Designing a minibinder against an SH3b domain-containing protein

The target was an SH3b domain-containing protein from Pseudomonadota.

Target sequence: MSRFFLVALFIACGAGAAEFRSVQDNAAVLYDAPSRAATALYVVSRNYPLEVIVNLEAWVKVRDHAGALTWIERKSLGDKRMVLVIAPSAEARQRPEDGAPPAFSAAQNVALELLEAAPNGWLHVRHADGATGFLRAASVWGD

Starting binder sequence: MKSLADLFIIINKLKSGDISNPTEEELELIKKIIKKHKKQVKEVDDEETKEFLKKNIKKYKKVVKEIEEKLKKRQ

Here is the predicted structure of the unmutated complex.
């Protein structure tokens, strides 16, 4: 394989998509430094989505939807993918197209489980009550 | 309460002292946050998290009393 392939692979690895996780504990504390002796800033609940910025052995630096950078214990993060509605409301549809019948609606700040990305800016999501549907990626944070 | 983002917004206002003109809607949101934190104290196993939740509950109850007095004086 040529040197150009190796360079392209390195560049792709360095330009990866944002990494998101969610809180798996009922409640977890966000700190201003990677230590329990640091200042506790906020408490977040199960399923709250967070962007992973820095991975340490026991601590993870995370960004929230408002852009704040804080530290959370690694054990408090799980693999469940969640998104947060940032639009005033989001209407999920039965199919990934604007003309499809509605499935459910969600208000701003509601957390939805991300099931999969769909083409053309659609996301397949699940509401906490079990309803599923497709909504516009622009309506949420954390994809 | 719909999400924890509302909790962060209210907490930041409380820390900055920006509760000079409270609304009945903001008061109700803080009361809902207190109720959720009380439930979480009972369900959370981590003692440091439990202690932080309890500390927040005490702080928010004082704020509720202050807001209630301000709203009564407007009546």

All structures and binding effects here were computed rather than measured, and could be mistaken.

1. After Ser3Asn in the N-terminal loop, Gln40Glu in helix 2 and Val44Thr in the following loop, predicted binding fell sharply. In the starting design, Ser3 had hydrogen-bonded to the backbone of target Asn109, Gln40 to target Ser45 and the Asn26 backbone, and Val44 had rested against target Asn26. Glutamate lacks glutamine's donor group, a possible cost, but the variant could not be placed reliably, and the start remained the running best.

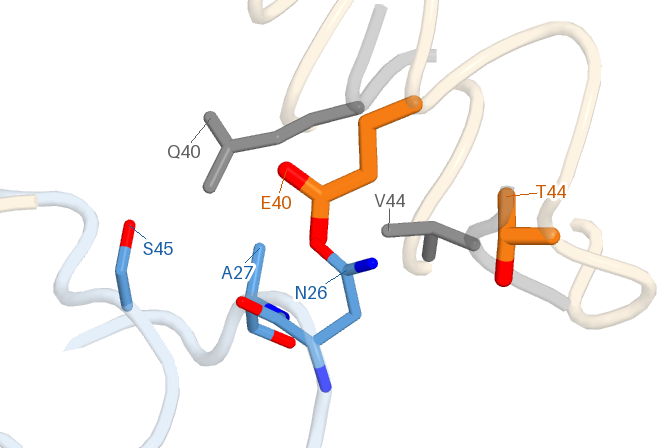
Gln40Glu and Val44Thr laid onto the earlier pose near target Asn26, Ala27 and Ser45, with old side chains gray, new ones orange and target residues blue. The close-ups each come from a single predicted structure, whose polar contacts are dashed; a bond that most other predictions lack is treated as absent in the text.

2. Lys2Pro, Glu43Ile and Leu53His probably impaired binding severely. Lys2 had only brushed the target, whereas Glu43 in helix 2 had hydrogen-bonded to target Asn26 and Leu53 in helix 3 had lain against target Val43. Isoleucine cannot make that bond, and histidine is a more polar partner for valine, but with no trustworthy pose the cause stayed open.

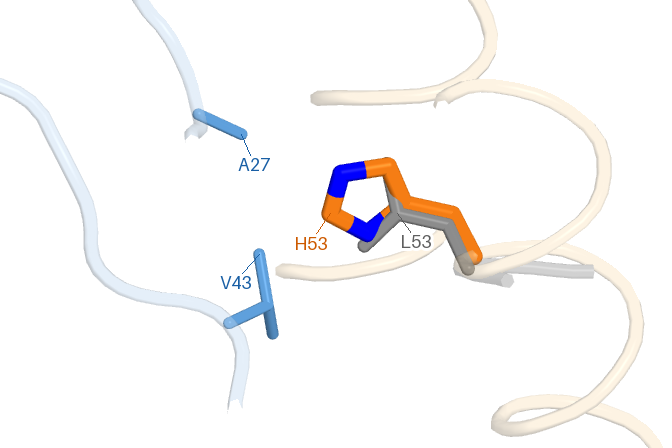
Leu53His laid onto the earlier pose, beside target Ala27 and Val43.

3. Between the running best and the Met1Gln, Ser3Asn variant, the better predicted binder was the variant, which was carried forward. Neither residue at position 1 held a steady contact. Asn3 gave up serine's bond to target Asn109 and only grazed Gln108 and Val110, while binder Lys15 gained contact with target Tyr42. These contacts hardly explained the gain, but the result suggested that the trouble in variant 1 lay with Gln40Glu or Val44Thr.

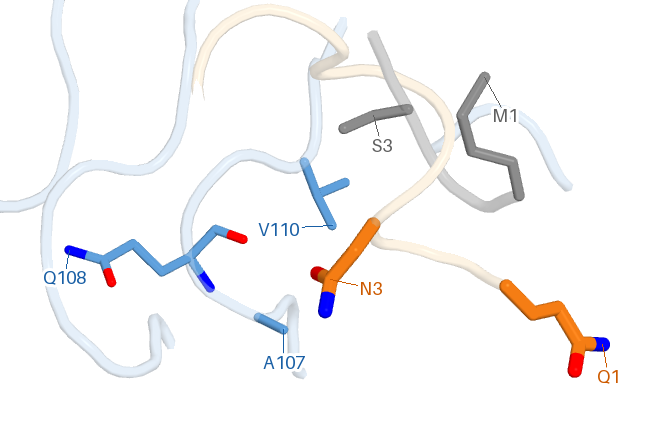
Ser3Asn and Met1Gln near target Ala107, Gln108 and Val110, with the earlier binder laid onto the variant's pose.

4. With Lys2Asp, Ile30Val and Phe52Ile, modelled binding improved, and all three were kept. Position 2 remained marginal, and position 30 in helix 2 had no lasting contact. In helix 3, Phe52 had spread over target Val29, Ala40, Leu41, Tyr42 and Val43; the smaller isoleucine held only Val29 and Ala40. Binder Lys36 also lost its hydrogen bond to target Ser45. A compact aliphatic group may suit that spot, though no replacement could be credited individually.

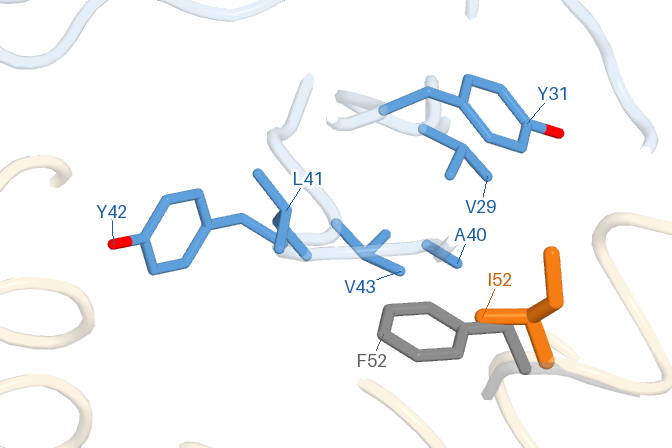
Phe52Ile with target Val29, Tyr31 and Ala40 through Val43.

5. Phe8Tyr probably made no difference to binding and was not kept. Phe8, in helix 1, had touched target Tyr42 and Asp64. Tyrosine preserved the contact with Tyr42 but not Asp64, and binder His37 came away from target Val43. The shared aromatic ring seemed to matter more than the added hydroxyl.

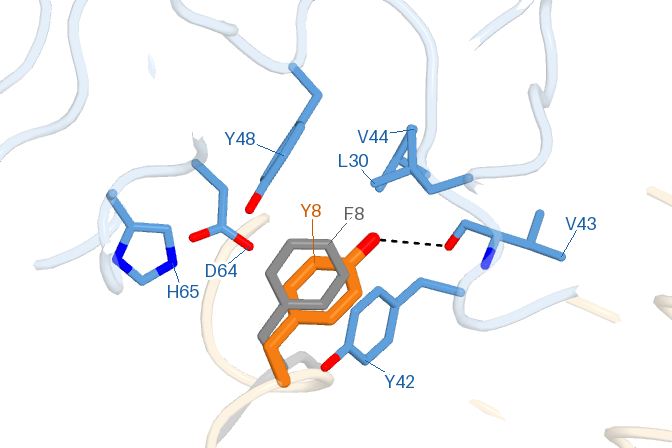
Phe8Tyr among target Tyr42, Val43, Val44, Tyr48 and Asp64.

6. Set against the running best, the Asn56Phe variant was predicted to bind better, and it took over. Asn56, in helix 3, had scarcely reached target Val43. Phenylalanine lay along Ala40, Leu41, Tyr42 and Val43, recovering much of the surface that Phe52 had once covered. Since this replacement came alone, the gain was its own, most likely from burying a largely nonpolar stretch of the target.

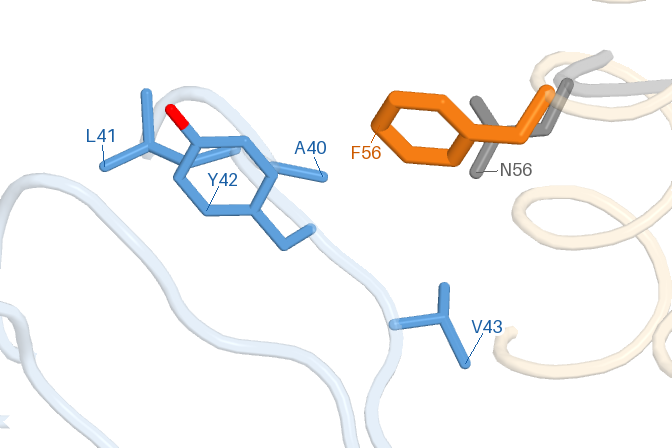
Asn56Phe beside target Ala40, Leu41, Tyr42 and Val43.

7. After Glu48Gln, computed binding was essentially unchanged, and the glutamate stayed. At the start of helix 3, it had leaned against target Arg36 and formed a salt bridge with it. Glutamine kept the packing and hydrogen-bonded to the arginine's backbone instead, so the charge here appeared dispensable.

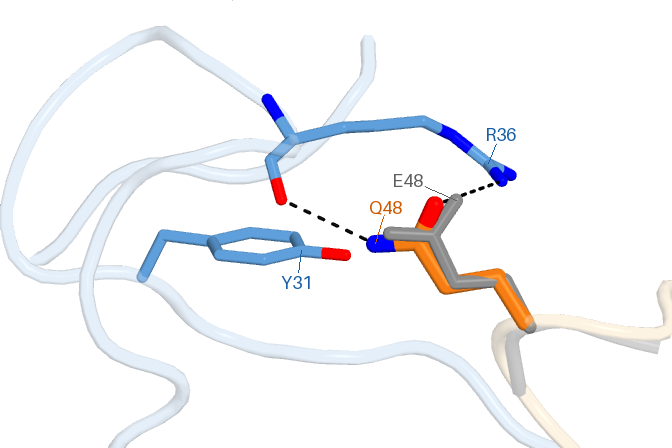
Glu48Gln with target Tyr31 and Arg36.

8. Ala5Pro, Phe8Tyr and Thr49Asp probably weakened binding greatly. Ala5, in helix 1, had nestled against target His65, Leu84 and Asn109; proline just skimmed Asn109. Tyr8 kept target Tyr42 but exchanged Val44 and Asp64 for Tyr48. In helix 3, Thr49 had lightly touched target Ala27 and Val29, whereas aspartate formed a salt bridge with Arg36. Binder Leu4, Ile11 and Val44 also lost contacts. Phe8Tyr had been harmless earlier, which cast suspicion on the other two.

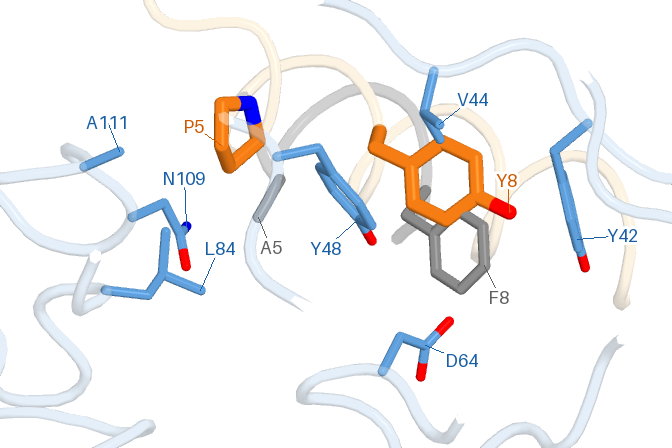
Phe8Tyr and Ala5Pro near target Tyr42, Tyr48, Leu84 and Asn109.

9. Between the running best, now carrying Phe56, and its Phe8Tyr variant, the prediction favored neither. Tyrosine retained target Tyr42 and Val44, let go of Asp64 and hydrogen-bonded to the Val43 backbone, while binder Gln40 added a bond to target Asn26. The new bonds brought no evident benefit, perhaps because they merely replaced bonds to water, and Phe8 stayed.

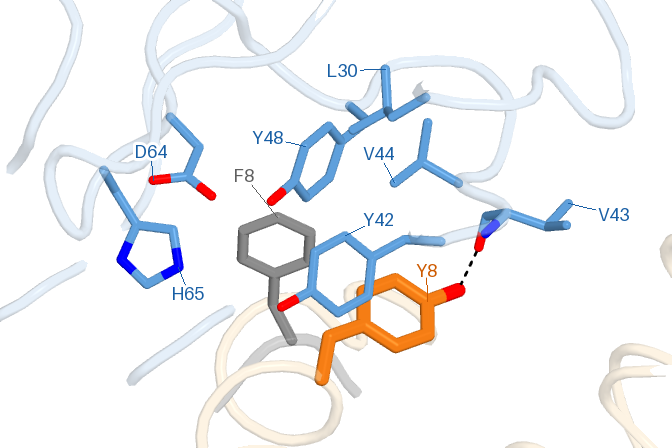
Phe8Tyr with target Tyr42, Val43, Val44 and Asp64.

10. With Ile9Arg and Lys36Met, predicted binding held about level, and neither was adopted. Old and new side chains alike only skirted the target, position 9 in helix 1 at Asn109 and position 36 in helix 2 at Ser45. Nearby, binder Leu7 picked up target Val44 and Tyr48 and Phe8 picked up Pro49, while Ala5, Phe8 and binder Val44 shed other contacts. Both replaced positions behaved like tolerant rim sites.

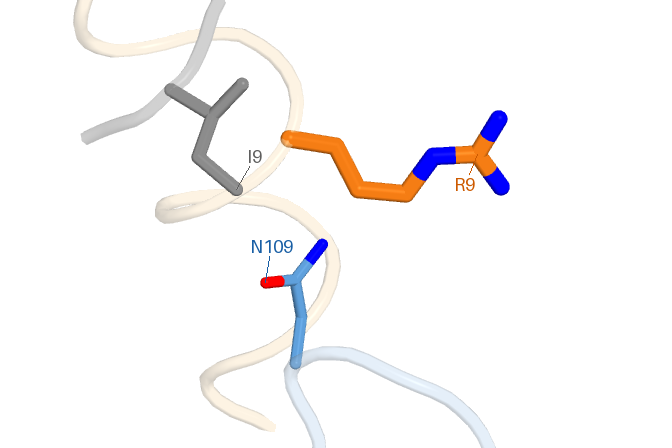
Ile9Arg beside target Asn109, with the earlier binder laid onto the variant's pose.

11. Ala5Pro, Phe8Tyr and Ile9Arg probably left binding as it was, and the running best stood. Pro5 kept target His65 and traded Leu84 and Asn109 for Tyr48. Tyr8 held only Tyr42, Arg9 brushed Ala66, and binder Leu4 slipped off target Asn47 and Ala111. Proline is often accommodated in a helix's first turn, and its acceptance here pointed to Thr49Asp as the problem in variant 8.

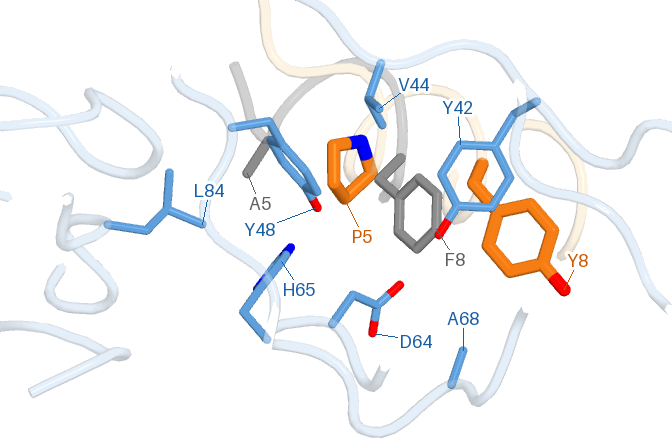
Phe8Tyr and Ala5Pro near target Tyr42, Tyr48, His65 and Leu84.

12. Compared with the Ala5Pro, Ile9Arg, Thr49Asp variant, the running best was by far the better predicted binder. Pro5 touched only target Leu84, Arg9 made no stable contact, and Asp49 again paired with target Arg36. Binder Leu4 lost target Ala111, and binder Val44 lost Asn26. The first two replacements had just been tolerated together, so the aspartate was implicated again.

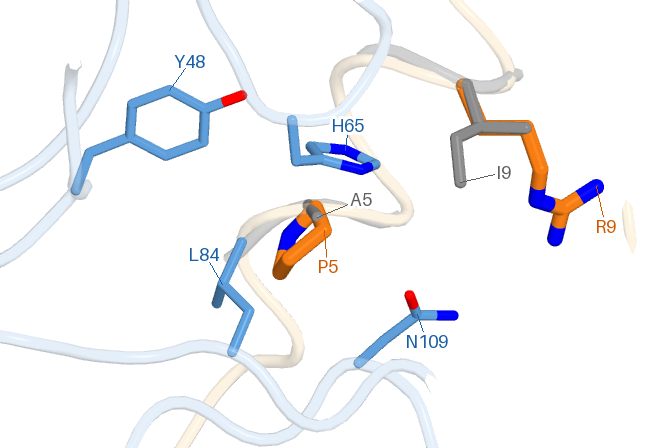
Ala5Pro and Ile9Arg with target Tyr48, His65, Leu84 and Asn109.

13. After Thr49Asp alone, predicted binding dropped steeply, enough to account for variants 8 and 12. The salt bridge to target Arg36 formed once more, replacing threonine's light contact with Ala27 and Val29. Binder Phe8 and Val44 lost contacts, but the same losses had been harmless in variant 10. More plausibly, a carboxylate was costly beside that nonpolar patch, particularly with binder Asp46 and Glu48 already supplying negative charge to the same arginine.

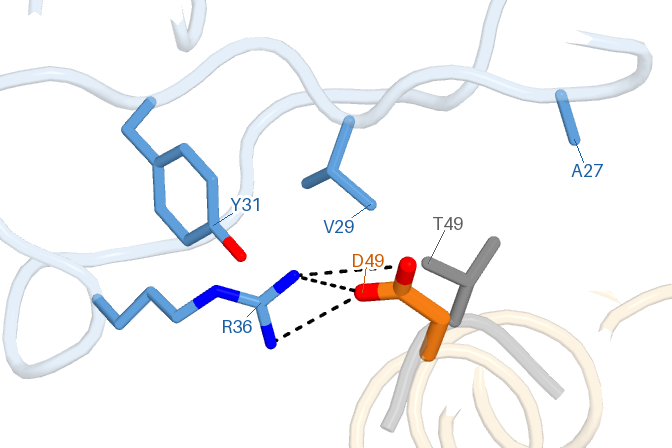
Thr49Asp among target Ala27, Val29, Tyr31 and Arg36.

14. Gln1Ile, Val44Asp and Phe56Met probably impaired binding heavily. Ile1 lost the contact Gln1 had by then made with target His127. Asp44 only grazed target Asn26 and Ala27, and neighboring Glu43 lost its bond to Asn26. Met56 still covered target Ala40, Leu41 and Tyr42 but missed Val43. Binder Ile52 gained target Tyr31, while Ala5 lost Leu84. Another acid near Ala27 and the loss of the ring were both plausible causes, but could not be separated.

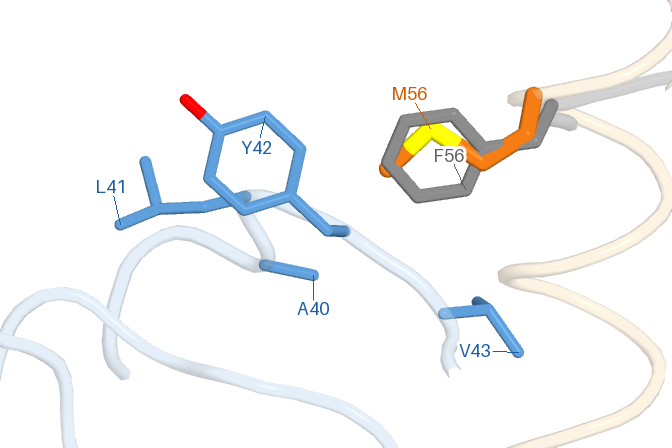
Phe56Met against target Ala40, Leu41, Tyr42 and Val43.

15. Between the running best and the Phe8Asn, His37Val, Gln40Phe variant, the running best was predicted to bind better. Asn8 kept target Tyr42 and bonded to the Val43 backbone, but lost Val44 and Asp64. In helix 2, Val37 lacked histidine's contact with target Val43, and Phe40 touched Ala27 without glutamine's hydrogen bonds. The binder shifted, moving Leu4 from target Asn47 and Ala111 onto Val43, Val44 and Ser45. Several anchors had changed at once, so no single one could be blamed.

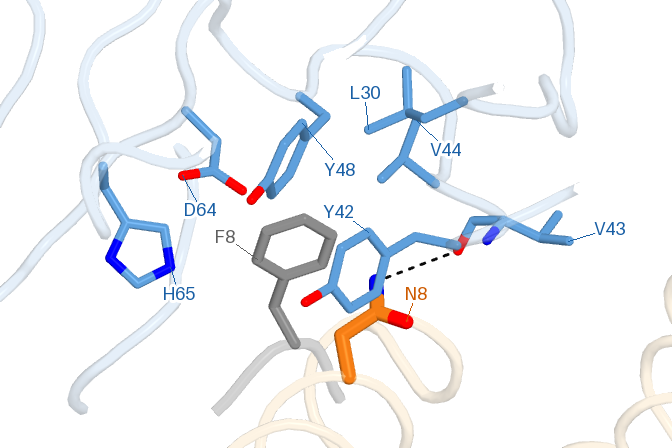
Phe8Asn near target Tyr42, Val43, Val44 and Asp64.

16. With Asp2Asn, Leu4Tyr and Glu43Asp, modelled binding was reduced. Position 2 still made only glancing contacts. Leu4 had sat among target Asn47, Tyr48 and Ala111, with a main-chain hydrogen bond to Asn109; tyrosine abandoned all of these and bonded to Ser45, perhaps being too bulky for the site. The shorter Asp43 lost its bond to target Asn26, and binder Ala5, Phe8 and Val44 shed contacts. The displaced loop was a reasonable suspect, though it was not tested separately.

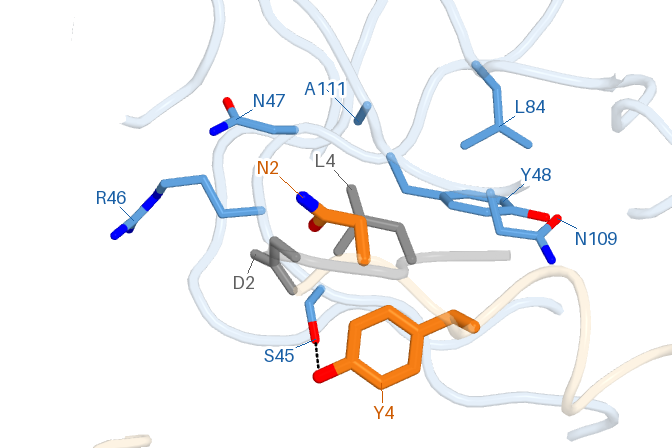
Leu4Tyr and Asp2Asn near target Ser45, Asn47, Tyr48, Asn109 and Ala111.

17. Lys15Glu and Lys36Arg probably had no real effect on binding and were not kept. Lys15, in helix 1, no longer had a steady partner, and glutamate merely brushed target Leu41. The binder's Arg36 was as loosely associated with target Ser45 as lysine had been, and binder Val44 left target Asn26. Even a charge reversal seemed acceptable at this edge.

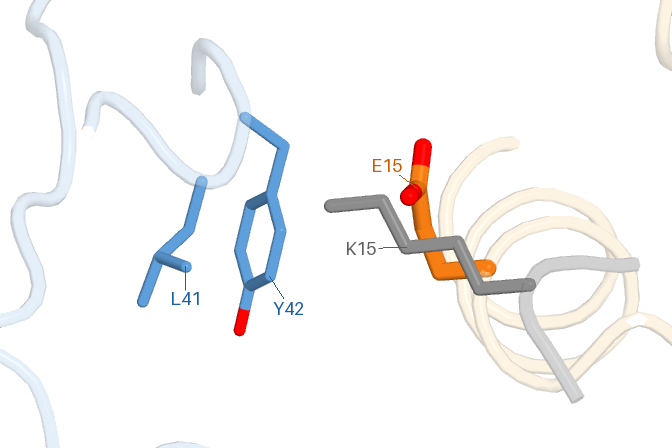
Lys15Glu beside target Leu41 and Tyr42.

18. Of the running best and the Lys36Met variant, neither was the better predicted binder, so lysine stayed. Methionine likewise only grazed target Ser45, suggesting that the charge contributed little. Binder Glu43 and Val44 both lost hold of target Asn26 without apparent penalty.

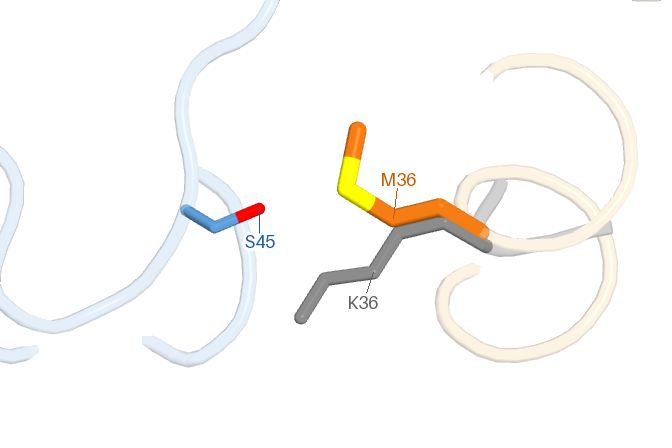
Lys36Met beside target Ser45.

19. After His37Trp, Ile52Met and Leu53Trp, predicted binding was greatly reduced. His37 and Leu53 had both rested on target Val43, and Ile52 on Val29 and Ala40. Two tryptophans converging on one valine may have overcrowded the interface, but the variant had no dependable pose in which to check this.

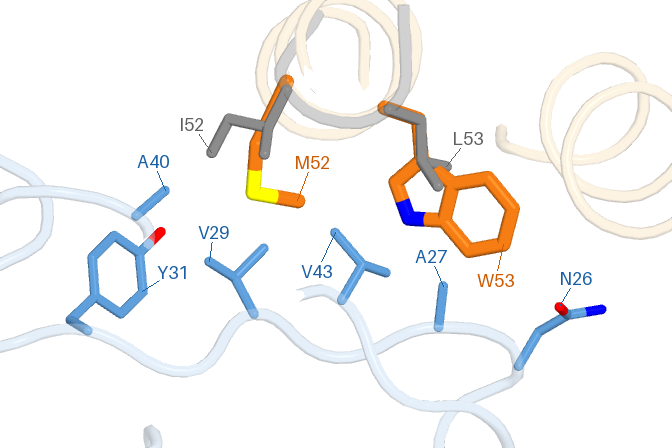
Ile52Met and Leu53Trp laid onto the earlier pose, near target Ala27, Val29, Tyr31, Ala40 and Val43.

The best design overall was variant 6, carrying Met1Gln, Lys2Asp, Ser3Asn, Ile30Val, Phe52Ile and Asn56Phe. It was predicted to bind far better than the start, with a confidently modelled interface.

Final binder sequence: QDNLADLFIIINKLKSGDISNPTEEELELVKKIIKKHKKQVKEVDDEETKEILKKFIKKYKKVVKEIEEKLKKRQ

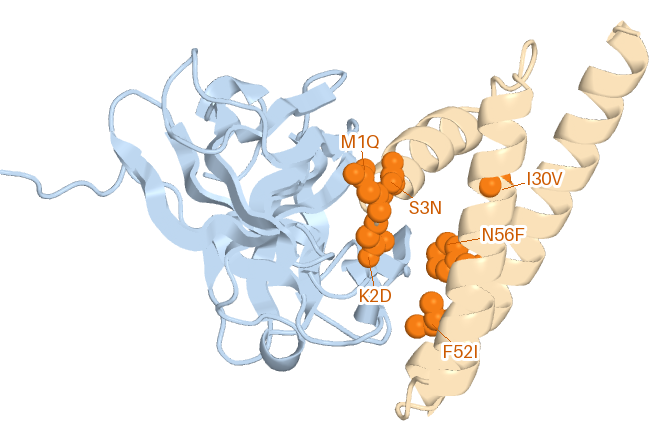
The final complex, with the target pale blue, the binder pale orange and side chains that differ from the start as orange spheres.

For this target, the predictions favored nonpolar coverage of Val29 and the stretch from Ala40 to Val44. The binder supplied it with Ile52, Leu53 and Phe56 from helix 3, His37 from helix 2, and Ile11 and an aromatic residue at position 8, either phenylalanine or tyrosine, from helix 1. The ring at position 56 was the one gain traceable to a single replacement. Beside this core, the favored design tucked Leu4 against target Asn47, Tyr48 and Ala111, with a small residue at position 5. Its polar contacts included Asp6 to target Asn109, Gln40 to Asn26 and Ser45, and Asp46 and Glu48 to Arg36, although glutamine served equally at 48. Binder positions 9, 15 and 36 accepted changes of charge.

The predictions argued most clearly against aspartate at binder position 49, despite its salt bridge. Less certainly, since these came in combinations, they disfavored polar residues at 44, loss of the glutamine at 40, tyrosine at 4, histidine at 53 and tryptophans around target Val43. Overall, they rewarded a well-fitted hydrophobic surface more than an extra hydrogen bond or charge pair.